# Antibody replacements against a FabA/FabZ dehydratase

The target was beta-hydroxyacyl-(acyl-carrier-protein) dehydratase, FabA/FabZ, from Pseudomonadota.

Target sequence (residues named without a prefix): MADFHWIVPNDHPAFAGHFPGKPIVPGVVLLDRAILFAEQLLGQPNLAWQVGNAKFFSPVGPAENLIFALEAKASGSIAFTVRTADRDVASGSLKPPTP

Starting antibody Fv (heavy chain H: and light chain L:, each numbered sequentially): VH: EVQLVESGGGLVQPGGSLRLSCAASGFTLSNNLMNWVRQAPGKGLEWVGEINYKRTSGTTHYAESVKGRFTISRDDSKNSLYLQMNSLKTEDTAVYYCARLAAGYIDYSGSGKNYKPWGQGTTVTVSS VL: DIVMTQTPLSLSVTPGQPASISCKSSQSVNEGDDWTYLNWVLQKPGQSPQRLIYEVSKRYSGVPDRFSGSGSGTDFTLKISRVEAEDVGVYYCMQQVDLITFGQGTKLEIK

Every structure and binding effect here is a prediction model's presumably reasonable guess, and none was measured.

1. Per the model, H:Y115->G with L:W35->S probably impaired recognition of the target. L:W35 had rested against Q50, V51, G52, S93, L94 and K95, while H:Y115 had no stable contact. The variant could not be placed reliably. Serine likely covered too little of the strand surface beneath the tryptophan, though the glycine may also have mattered. The starting design remained the current lead.

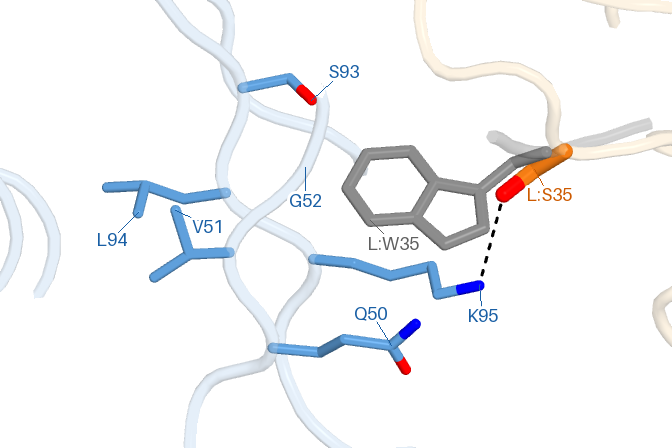
L:W35->S near Q50, V51, G52, S93, L94 and K95, with the old side chain gray, the new one orange and target residues blue. Here and below, any dashes link polar atoms that lie close in one sampled model; the discussion ignores those that don't recur across predictions.

2. With L:G32->I and L:Y37->I in the binder, the complex was expected to be less stable. L:G32 had grazed N53, and L:Y37 had leaned on S75. No dependable binding pose emerged. Branched isoleucines may have suited neither the flexible glycine site nor the space filled by a flat ring.

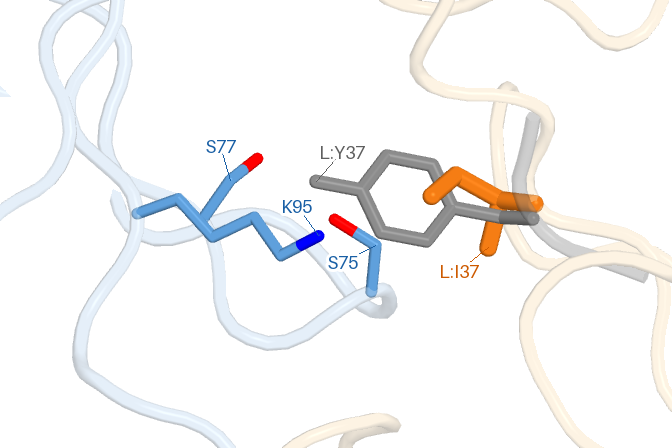
L:Y37->I beside target S75, S77 and K95.

3. When introduced together, H:Y105->F and L:Q96->Y impaired predicted binding. H:Y105 had touched Q44, while L:Q96 had sat against S75 and hydrogen-bonded to the A74 backbone. The new pose was uncertain. A rigid tyrosine may have been unable to reproduce glutamine's bond, but the hydroxyl removed from H:Y105 could also have counted.

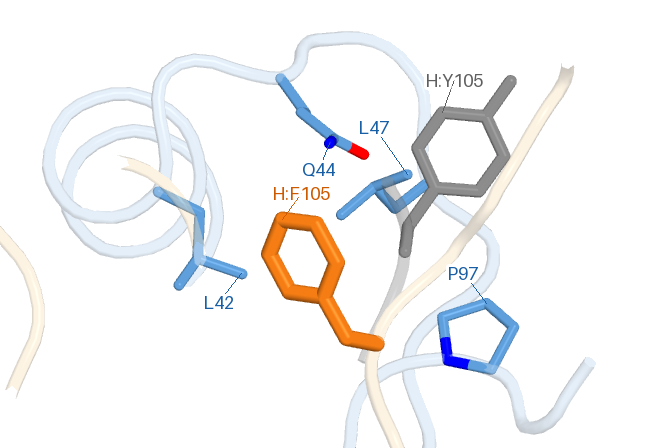
H:Y105->F among target L42, Q44, L47 and P97.

4. Pairing H:I106->H with L:Q96->R led to a loss of predicted affinity. H:I106 had only brushed Q44 and P99, whereas L:Q96 had gripped the A74 and S75 loop. Again the model found no convincing arrangement, hinting that this loop left little room for anything larger than glutamine.

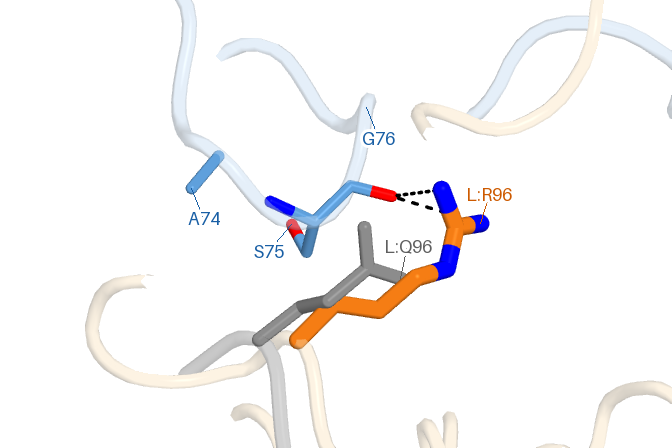
L:Q96->R next to target A74, S75 and G76.

5. The variant with H:R55->K and L:Y54->S showed about the same predicted binding. Lysine kept arginine's hydrogen bond to the Q40 backbone and its contact with L41, as a similarly long, positive side chain might. Serine barely reached T98, where the tyrosine had rested, and L:I100 slipped off A74. Those contacts seemed dispensable here, and the current lead was unchanged.

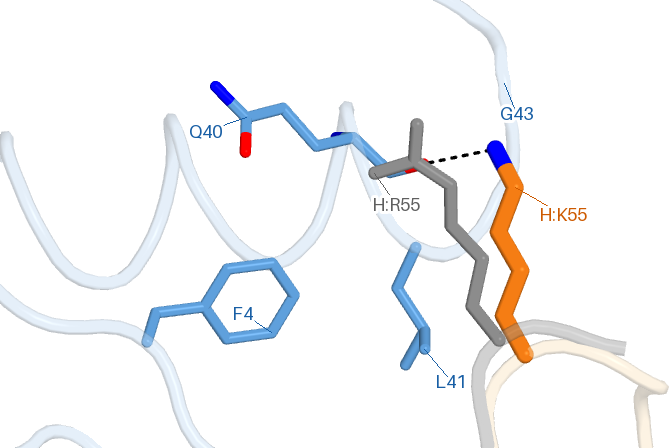
H:R55->K with target F4, Q40, L41 and G43.

6. According to the model, H:L33->S with L:Y54->F probably weakened recognition. H:L33 had skimmed A72, K73 and A74, and L:Y54 had contacted T98. The variant had no trustworthy pose. Since L:Y54 had just tolerated a more drastic replacement, lost hydrophobic bulk at H:33 was the likelier cause.

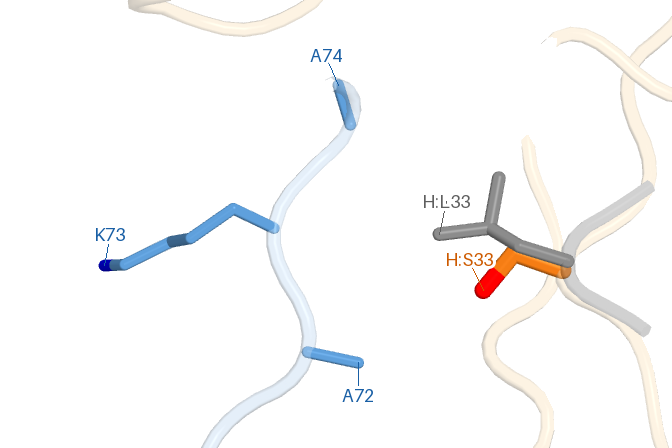
H:L33->S near target A72, K73 and A74, with the variant overlaid on the earlier design's pose.

7. Once the binder acquired H:L33->I and L:G32->D, the complex was predicted to be more stable. Isoleucine stayed in light contact with A72 and K73, brushing G76 instead of A74. Where glycine had grazed N53, aspartate formed a salt bridge with K73. L:D34 also gained a hydrogen bond to S93, and L:Y37 reached S77. Charge pairing plausibly helped, though neither replacement was tested alone. This variant became the current lead.

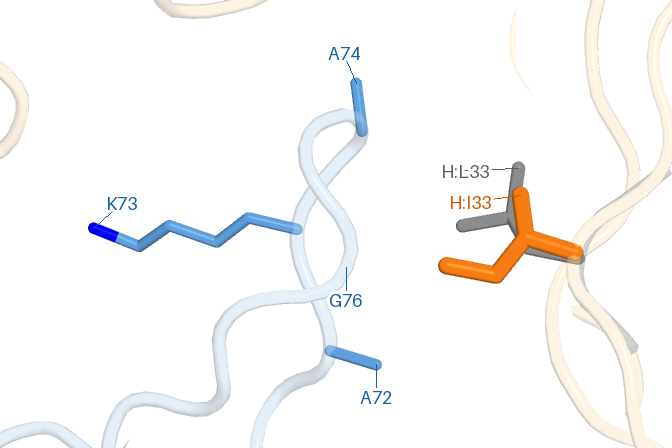
H:L33->I alongside target A72, K73, A74 and G76.

8. Added to that lead, H:S30->G and H:R55->K had little effect on predicted binding and were not kept. H:30 made no steady contact in either form. Arginine had touched L41, and lysine added packing and a backbone hydrogen bond at Q40. H:Y108 also met Q44, but losses elsewhere, including the L:D32 salt bridge, may have offset these gains.

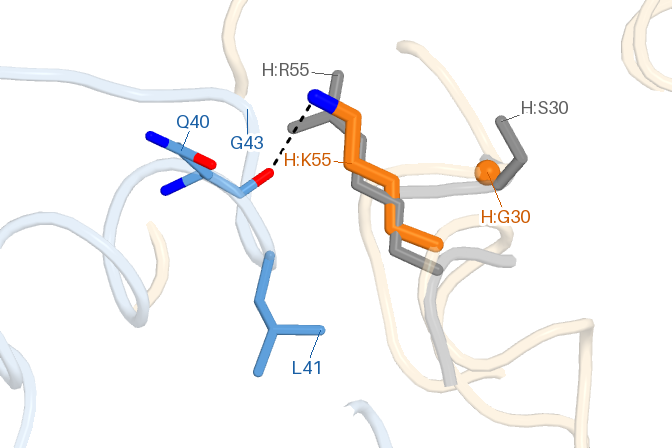
H:R55->K and H:S30->G, shown with target Q40, L41 and G43.

9. Combining H:T56->D with L:T36->E lowered predicted affinity. Threonine had hardly touched M1, A2 and L41, whereas aspartate bonded to the M1 backbone. L:36 stayed out of steady contact. H:Y105 gained bonds to Q44 and P97, but H:A103 lost its backbone bond to S75, L:D34 a bond to N53, and L:Y37 its contact with S77. The new contacts apparently did not repay those losses.

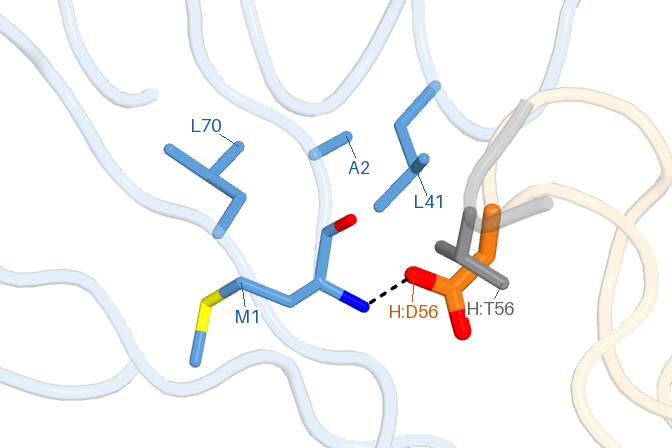
H:T56->D near target M1, A2, L41 and L70.

10. The variant carrying L:Y37->W and L:Y60->R showed far better predicted binding. Tryptophan lay against S75, S77 and K95 as tyrosine had, perhaps covering them more fully with its larger ring system. Arginine gave up tyrosine's contact with T98 and only grazed P99. Elsewhere, the H:G104 backbone bonded to Q44, H:I106 met L47, and L:E31 took over the K73 salt bridge from L:D32, while L:D34 and L:Q96 each shed a hydrogen bond. The gain could not be assigned to either replacement alone, and both entered the current lead.

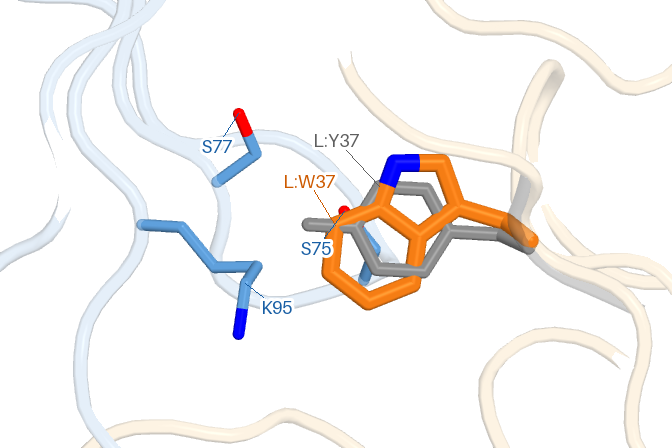
L:Y37->W beside target S75, S77 and K95.

11. Per the model, H:R55->Q with L:D34->L probably impaired recognition relative to the new lead. Glutamine retained L41 and bonded to the Q40 backbone. Leucine kept G52 but lost aspartate's packing and backbone bond at N53, suggesting that this spot preferred a polar side chain. H:G104 also lost its bonds to Q44 and P97.

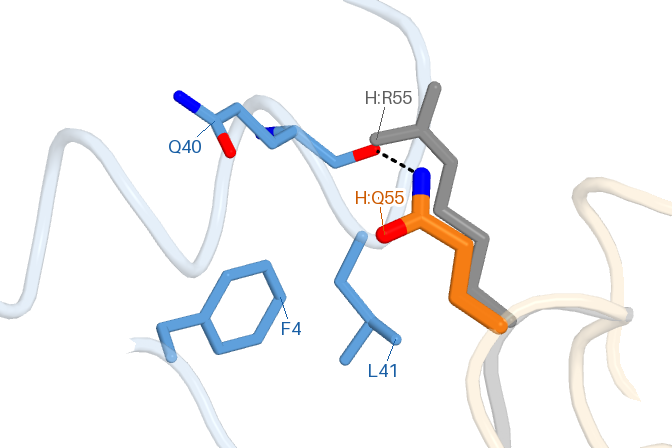
H:R55->Q with target F4, Q40 and L41.

12. Given H:A103->K and L:D34->S, the complex was expected to be far less stable. Lysine preserved alanine's backbone bond with S75 and contact with T98. Serine still touched G52 and bonded to the N53 backbone, though it no longer packed against N53. H:Y53 left L41, and H:G104 lost its Q44 bond. These modest shifts did not explain so large a drop, although added positive charge may have suited a site containing K73 and K95 poorly.

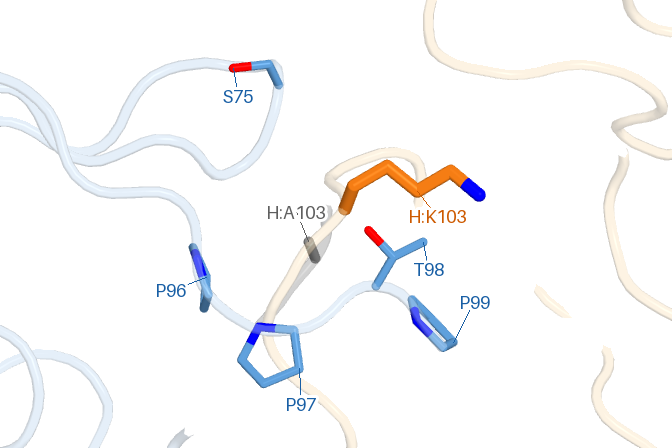
H:A103->K near target S75 and P96 through P99.

13. When placed in the current lead, H:N52->I and L:E31->R sharply impaired predicted binding. H:N52 had bonded to the A72 backbone, and L:E31 had paired with K73 and bonded to S77. No reliable pose remained. Either replacement could have been responsible, since isoleucine's side chain cannot hydrogen-bond and arginine would tend to repel K73.

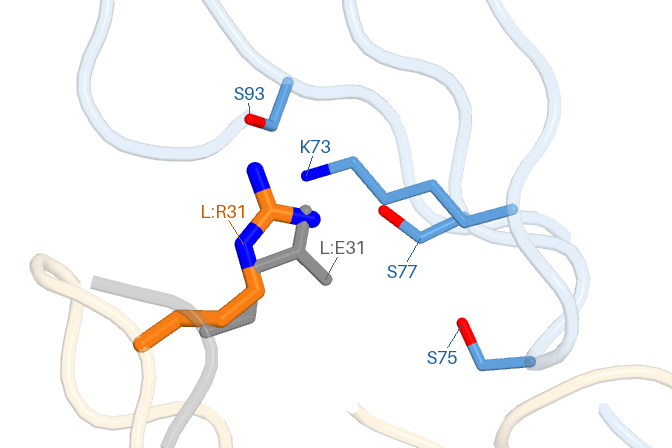
L:E31->R near target K73, S75, S77 and S93, with the variant overlaid on the earlier design's pose.

14. H:G104->A together with L:W37->Q brought a large loss of predicted affinity. Alanine touched P96 but lacked glycine's backbone bonds to Q44 and P97, perhaps because its methyl group shifted the loop. Glutamine reached S75 but not S77 or K95, consistent with a need for a broad ring there. H:I106 also traded L47 for L42.

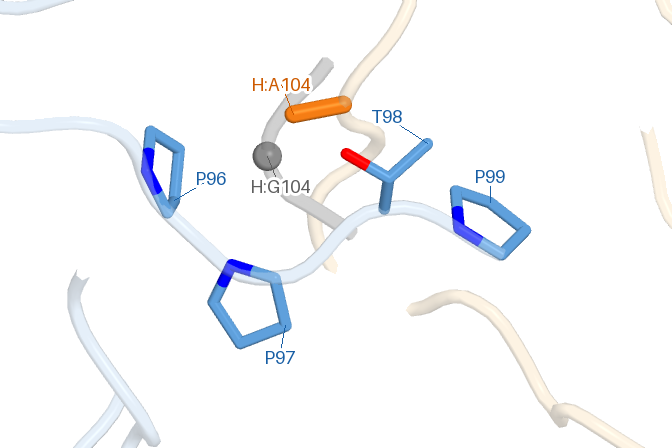
H:G104->A beside target P96 through P99, with the old binder overlaid on the new pose.

15. The variant with H:Y53->H and L:Y54->T showed much poorer predicted binding. Histidine held L41 and L42 but let go of A72, while threonine maintained the T98 contact. L:E31 lost its K73 salt bridge, and L:W37 left S77. Given the earlier tolerance at L:54, the smaller, more polar ring at H:53 seemed the likelier problem on this hydrophobic patch.

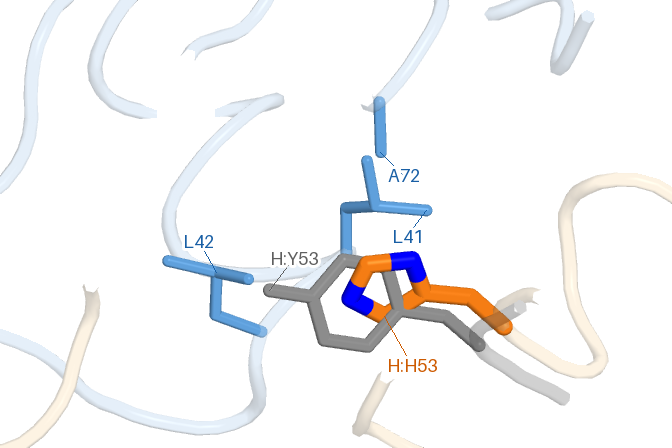
H:Y53->H facing target L41, L42 and A72.

16. By the model's estimate, H:Y105->L with L:Y54->R probably left recognition intact. Leucine kept the P99 contact, and its backbone bonded to Q44 and P97. Arginine stayed against T98 and added bonds to the T98 and P99 backbone. However, H:G104 lost Q44, H:A103 lost T98 and L:W37 lost S77. The exchange appeared roughly even, so the current lead stood.

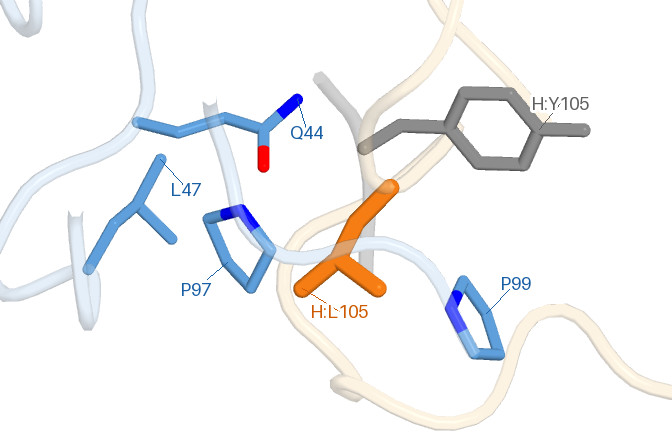
H:Y105->L among target Q44, L47, P97 and P99.

17. With H:Y53->N and L:I100->Y installed, the complex was predicted to be less stable. Asparagine only skimmed L41 and A72, where tyrosine had covered both along with L42. L:Y100 kept isoleucine's A74 contact and added a bond to its backbone, but H:G104 lost its bonds to Q44 and P97. The extra bond apparently could not make up for these losses and the thinner hydrophobic cover.

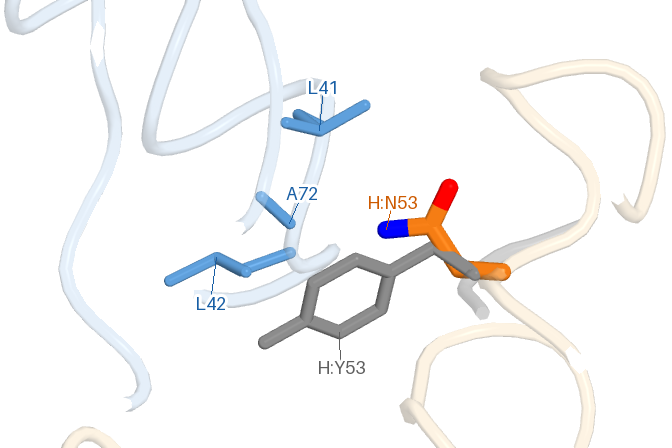
H:Y53->N facing target L41, L42 and A72.

The best design overall was variant 10, carrying H:L33->I, L:G32->D, L:Y37->W and L:Y60->R. Its predicted binding was far better than the starting antibody's, with moderate confidence in the modelled interface.

Final sequence: VH: EVQLVESGGGLVQPGGSLRLSCAASGFTLSNNIMNWVRQAPGKGLEWVGEINYKRTSGTTHYAESVKGRFTISRDDSKNSLYLQMNSLKTEDTAVYYCARLAAGYIDYSGSGKNYKPWGQGTTVTVSS VL: DIVMTQTPLSLSVTPGQPASISCKSSQSVNEDDDWTWLNWVLQKPGQSPQRLIYEVSKRRSGVPDRFSGSGSGTDFTLKISRVEAEDVGVYYCMQQVDLITFGQGTKLEIK

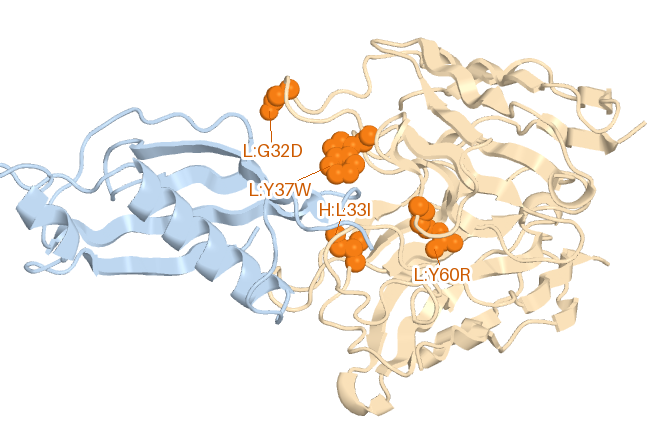
The whole final complex, with the target pale blue, the binder pale orange and side chains that differ from the start as orange spheres.

Against this target, the predictions favored broad aromatic side chains: L:W35 across the strands around V51 and L94, L:W37 against S75, S77 and K95, and H:Y53 over L41, L42 and A72. They also favored an acidic first light-chain loop, with L:E31 or L:D32 pairing with K73 and L:D34 meeting N53. The amides of H:N52 and L:Q96 bonded to the target backbone at A72 and A74, while the small H:A103 and H:G104 offered their own backbones to S75, Q44 and P97.

H:55 accepted lysine, H:105 leucine, and L:54 serine or arginine, all without predicted gain. The predictions disfavored variants that shrank the key aromatics, removed the acids at L:31 or L:34, lost the amide at H:52 or the hydrophobic bulk at H:33, or enlarged H:103, H:104 or L:96. Because replacements always came in pairs, each single-position preference remains an inference.